# Reading a minibinder's interface with a thioredoxin domain

The surface covered here belongs to a thioredoxin domain protein from Archaeoglobaceae. It is a mostly helical patch of hydrophobic side chains, flanked by charged residues and a loop.

Target sequence: MIKAIVFTSDSCPYCRIFEKIVLNELKRKFPIEFEVVNISKNPDLAEKFNIEIVPTLILVKDGKVIGGFMGFSDLKTAEAAIKKQLKANCYGKCP

Starting 94-residue minibinder: NNSEEEEEAEDEMLRILVLTMSDLGASKENILRPFLVMEAAMEIMSPKETKKFHDEIMAKLKEIKKLSPKERQKALDELASKLEKRIEEAKKAQ

The binder's first helix lies across target I17, K20 and I21, while its second covers target P13, Y14, R16, I17 and F72. All structures and effects come from calculation, not experiment. Each trial alters the best design so far, the incumbent, and replacements always refer to the binder.

## The hydrophobic patch and neighbouring loop

Problem: What does R15V/F35I, spanning both helices, do to the starting design?

Solution: It is predicted to weaken binding severely, and no reliable complex emerges. Binder R15 rests on target I21 and forms a salt bridge with E25, which valine cannot do. Isoleucine also removes the ring covering target R16 and I17. Either loss could matter.

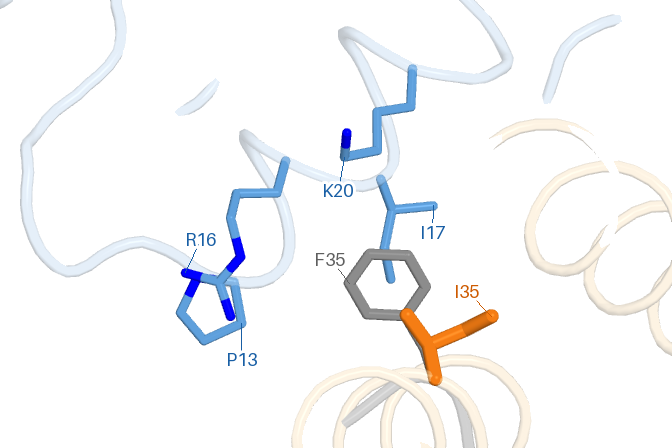
F35I overlaid on the earlier pose near target R16 and I17, with old side chains gray, new ones orange and target residues blue. In every panel, a dashed line is a polar contact in that particular model; the text goes by what most predictions agree on, which may be fewer bonds.

Problem: How does K28N/F35Y, in the second helix, fare?

Solution: The predicted effect is positive, making this the incumbent. Binder N28 keeps lysine's contacts with target Y14 and F72, and adds a hydrogen bond to the F72 backbone, a natural partner for a short amide. The ring at binder 35 shifts from target R16 and I17 to the hydrophobic pair I17 and I21. Either change may contribute.

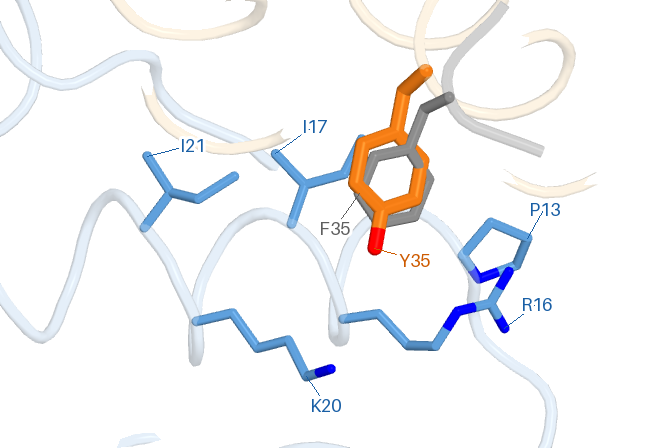
F35Y beside target R16, I17 and I21.

## The rim and positions beyond it

Problem: What follows from S22T/T50S/R86E, in the first, third and fourth helices?

Solution: The set is predicted to improve binding and is carried forward. Binder S22 only grazes target D74, L75 and K76, whereas threonine, with its extra methyl group, settles against D74 and K76. The other replacements make no lasting target contact, although indirect contributions remain possible.

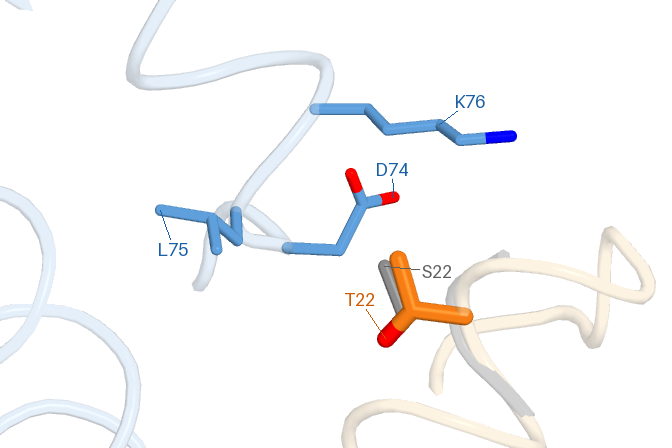
S22T beside target D74, L75 and K76.

Problem: What happens with the aromatic set T22Y/D23Y/E29F?

Solution: The calculation strongly disfavors it and finds no dependable pose. In the incumbent, binder T22 sits against target D74 and K76, D23 brushes K76, and E29 makes a backbone hydrogen bond to Y14. Large rings may crowd these polar edges.

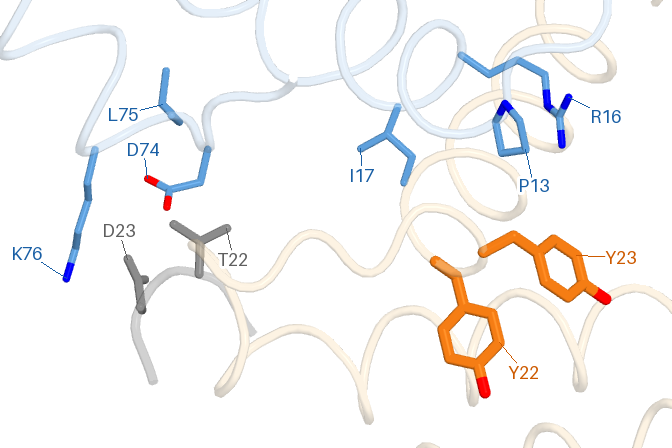
T22Y/D23Y overlaid on the earlier pose near target D74, L75 and K76.

Problem: Does E8A/M42F, in the first and second helices, make a difference?

Solution: It is predicted to be advantageous and becomes the incumbent. Neither position steadily touches the target before or after, so contacts do not explain the gain.

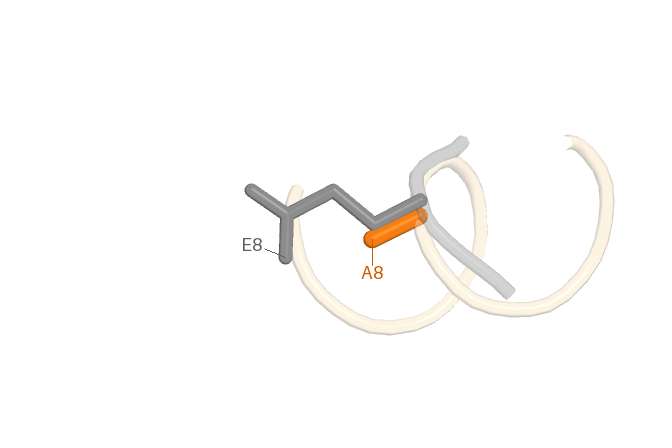
E8A, with no target residue near enough to draw.

## The central isoleucines and their charged flanks

Problem: What is the effect of R15Y/V18N/Y35I?

Solution: Binding is predicted to be greatly impaired, with no trustworthy pose. All three original residues touch target I21, and binder V18 and Y35 also cover I17. The set puts a polar amide on this greasy patch, shrinks residue 35 and removes the charge paired with target E25.

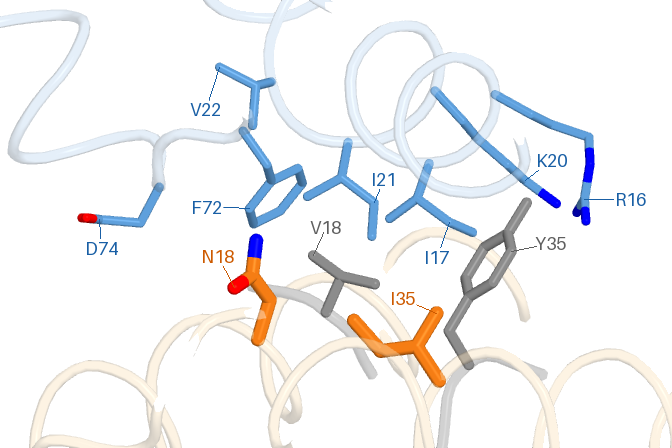
Y35I and V18N near target I17, K20 and I21.

Problem: How is L19R/E39Q, with a replacement in each interface helix, received?

Solution: The predicted effect is strongly negative, and the binder's placement becomes uncertain. Binder L19 nestles against target I21, E25 and L75, a largely nonpolar spot that may suit arginine poorly. Neutral glutamine cannot reproduce binder E39's salt bridge with target R16.

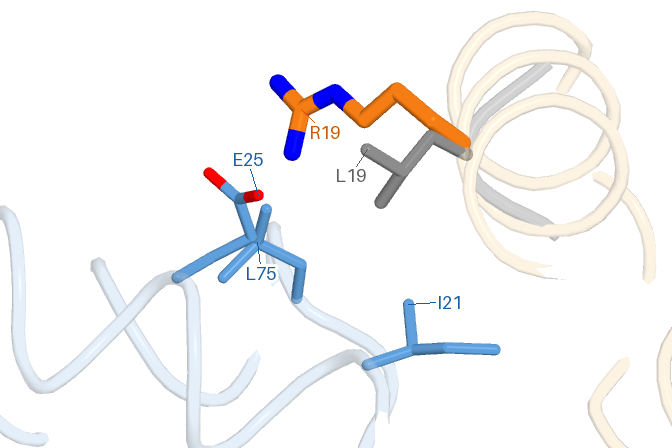
L19R overlaid on the earlier pose near target I21, E25 and L75.

Problem: What comes of R15E/E29A/E39Y?

Solution: These replacements are predicted to be highly damaging and yield no convincing complex. Glutamate at binder 15 would face like-charged target E25, while tyrosine at 39 gives up the charge pairing with target R16. Alanine's effect beside target Y14 cannot be separated out.

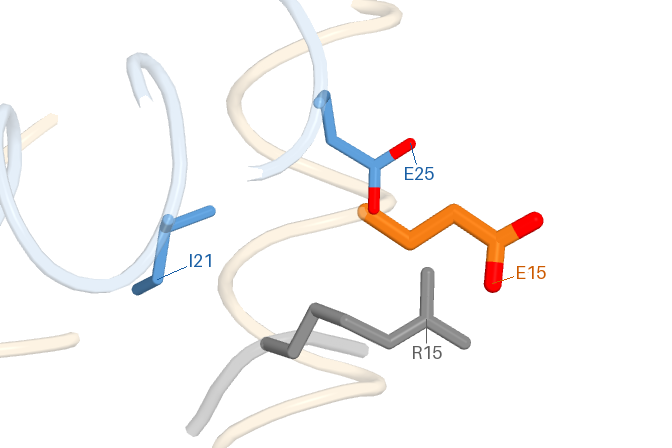
R15E overlaid on the earlier pose near target I21 and E25.

## The edge at target Y14

Problem: How does N28K/E29R/E89K, which adds positive charge, compare?

Solution: It is predicted to weaken binding sharply. Binder residues 28 and 29 keep their backbone hydrogen bonds to target Y14, but the bond to the F72 backbone disappears. Binder L19 also loses target E25, and Y35 loses I21. This fits a useful role for N28 without isolating it. Binder position 89 has no steady target contact either way.

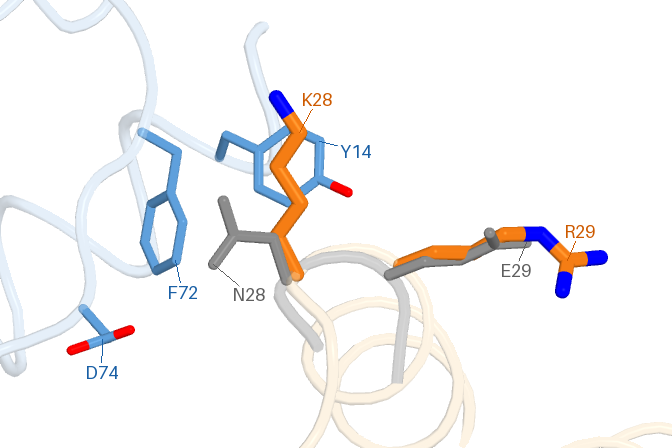
N28K/E29R near target Y14, F72 and D74.

Problem: And the polar pair N28Q/E29T?

Solution: The calculation heavily disfavors it, producing no reliable pose. Glutamine keeps the amide, but its extra length may misalign the bond to target F72. Threonine, branched close to the backbone, could disturb the helix where it meets target Y14.

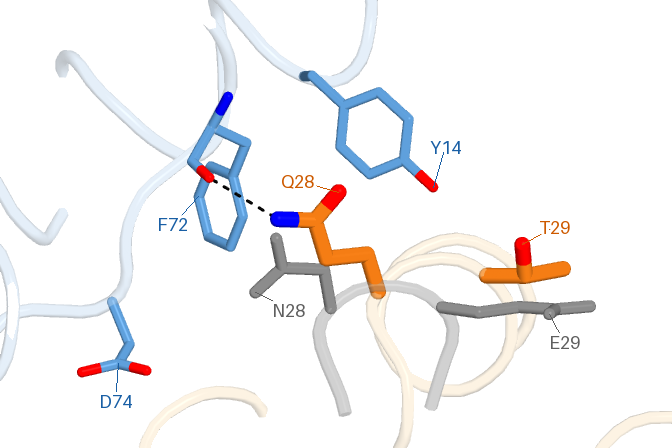
N28Q/E29T near target Y14, F72 and D74.

## Across both interface helices

Problem: What does L19A/D23W do in the first helix?

Solution: A large weakening is predicted, with no dependable docking. Alanine is probably too short to take over leucine's contacts with target I21, E25 and L75. Tryptophan adds bulk and removes a negative charge near target K76.

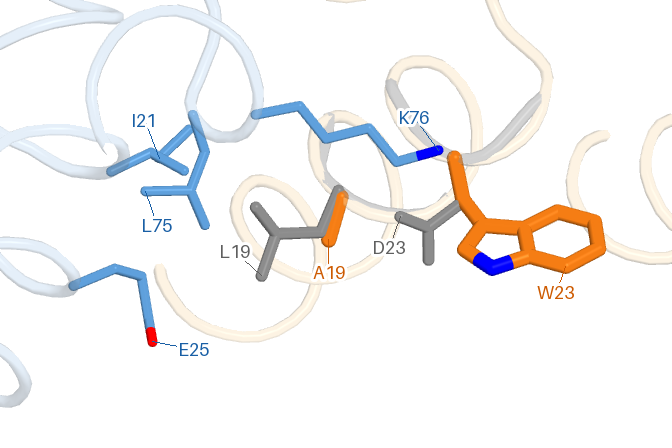
L19A/D23W overlaid on the earlier pose near target I21, L75 and K76.

Problem: What about exchanging the second helix's glutamates with E29I/E39W?

Solution: This is predicted to impair binding badly and leaves the pose unresolved. Tryptophan cannot form the salt bridge to target R16. Binder E29 bonds to target Y14 through the backbone, so that contact does not show whether isoleucine is at fault.

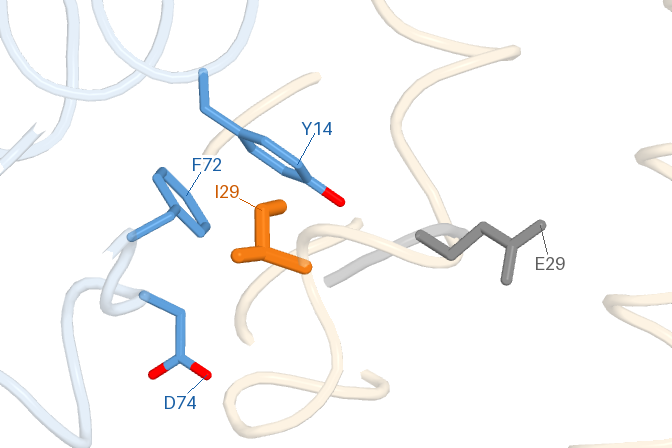
E29I overlaid on the earlier pose near target Y14, F72 and D74.

Problem: How does the acidic pair T22E/E39D perform?

Solution: Its predicted effect is markedly negative, without a credible complex. Glutamate at binder 22 might attract target K76 but repel D74. Aspartate at binder 39 keeps the charge, yet may be too short to reach target R16.

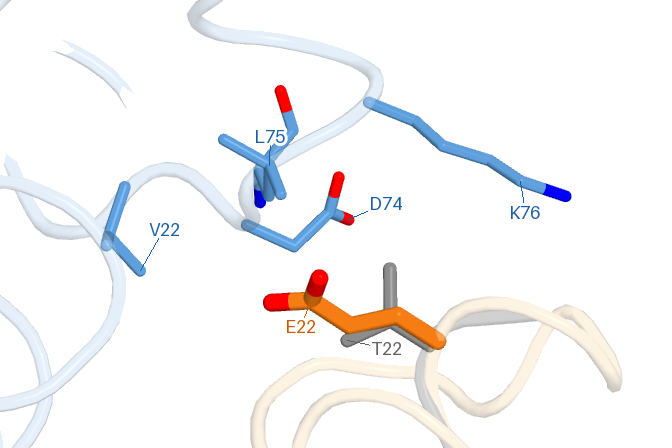
T22E overlaid on the earlier pose near target D74, L75 and K76.

Problem: What results from T22N/Y35F?

Solution: The pair is predicted to be very damaging. Binder N22 merely skims target D74, L75 and K76, as serine did, and the ring at 35 returns from target I21 to R16. Binder V18 loses target I17, and N28 and E29 lose their backbone bonds to Y14. Small chemical changes apparently shift the wider interface.

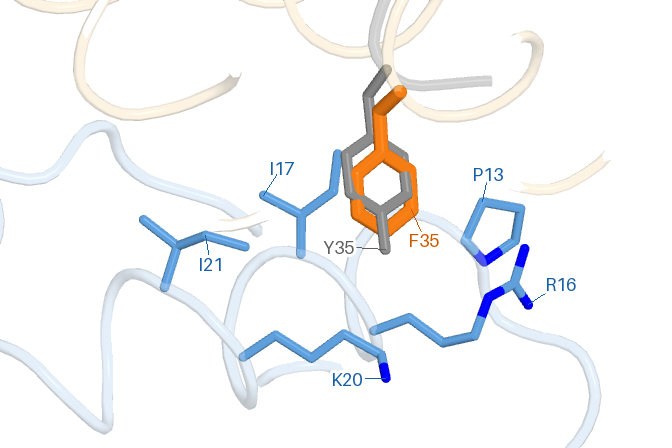
Y35F beside target R16, I17 and I21.

Problem: What does the hydrophobic set L19M/E29I/L36F bring?

Solution: It is strongly disfavored by the calculation, and no secure pose appears. Flexible methionine may fit target I21 and L75 less snugly than leucine. Binder L36 only grazes target P13 and R16, and a ring might crowd them. Isoleucine beside target Y14 again cannot be judged alone.

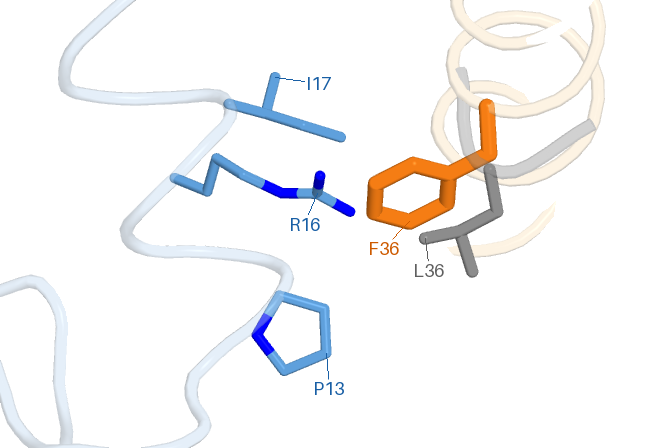
L36F near target P13, R16 and I17.

Problem: How does Y35E/E39L, in the second helix, turn out?

Solution: Binding is predicted to weaken greatly, with no reliable placement. The pair inverts the local chemistry, offering a charge to hydrophobic target I17 and I21 and a hydrocarbon to charged target R16.

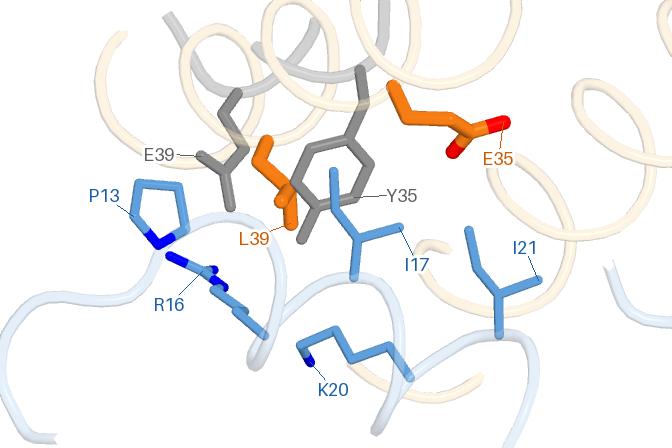
Y35E/E39L near target R16, I17 and I21.

## What this surface asks of a binder

The best design carries E8A/S22T/K28N/F35Y/M42F/T50S/R86E and is predicted to bind far better than the start, with a confidently modelled interface.

Final sequence: NNSEEEEAAEDEMLRILVLTMTDLGASNENILRPYLVMEAAFEIMSPKESKKFHDEIMAKLKEIKKLSPKERQKALDELASKLEKEIEEAKKAQ

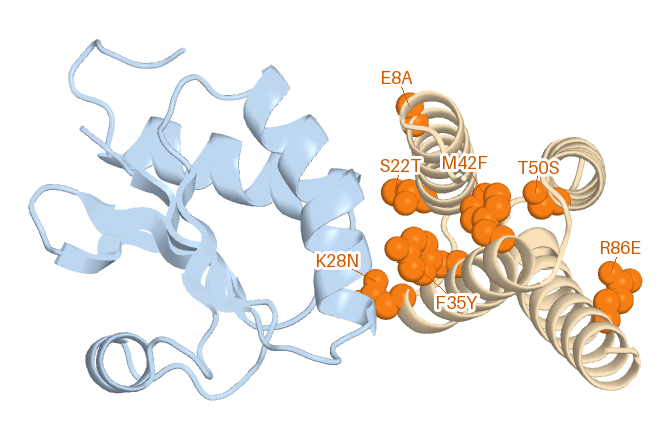
The final complex, with the target pale blue, the binder pale orange and side chains differing from the start as orange spheres.

Since replacements came in groups, individual preferences are inferences. The predictions favor a hydrophobic centre: binder V18 and Y35 over target I17 and I21, L19 against I21 and L75, and L32 on P13, Y14 and I17. Around it they favor complementary charges, with binder D11, R15 and E39 facing target K20, E25 and R16 respectively.

At the edges, the predictions favor compact polar side chains: binder T22 against target D74 and K76, and N28 bonding to the target's F72 backbone. Binder E29 is best retained beside target Y14. The calculations argue against removing or shortening salt-bridge partners, putting polar groups in place of the central hydrophobic contacts, and crowding the rim with large rings.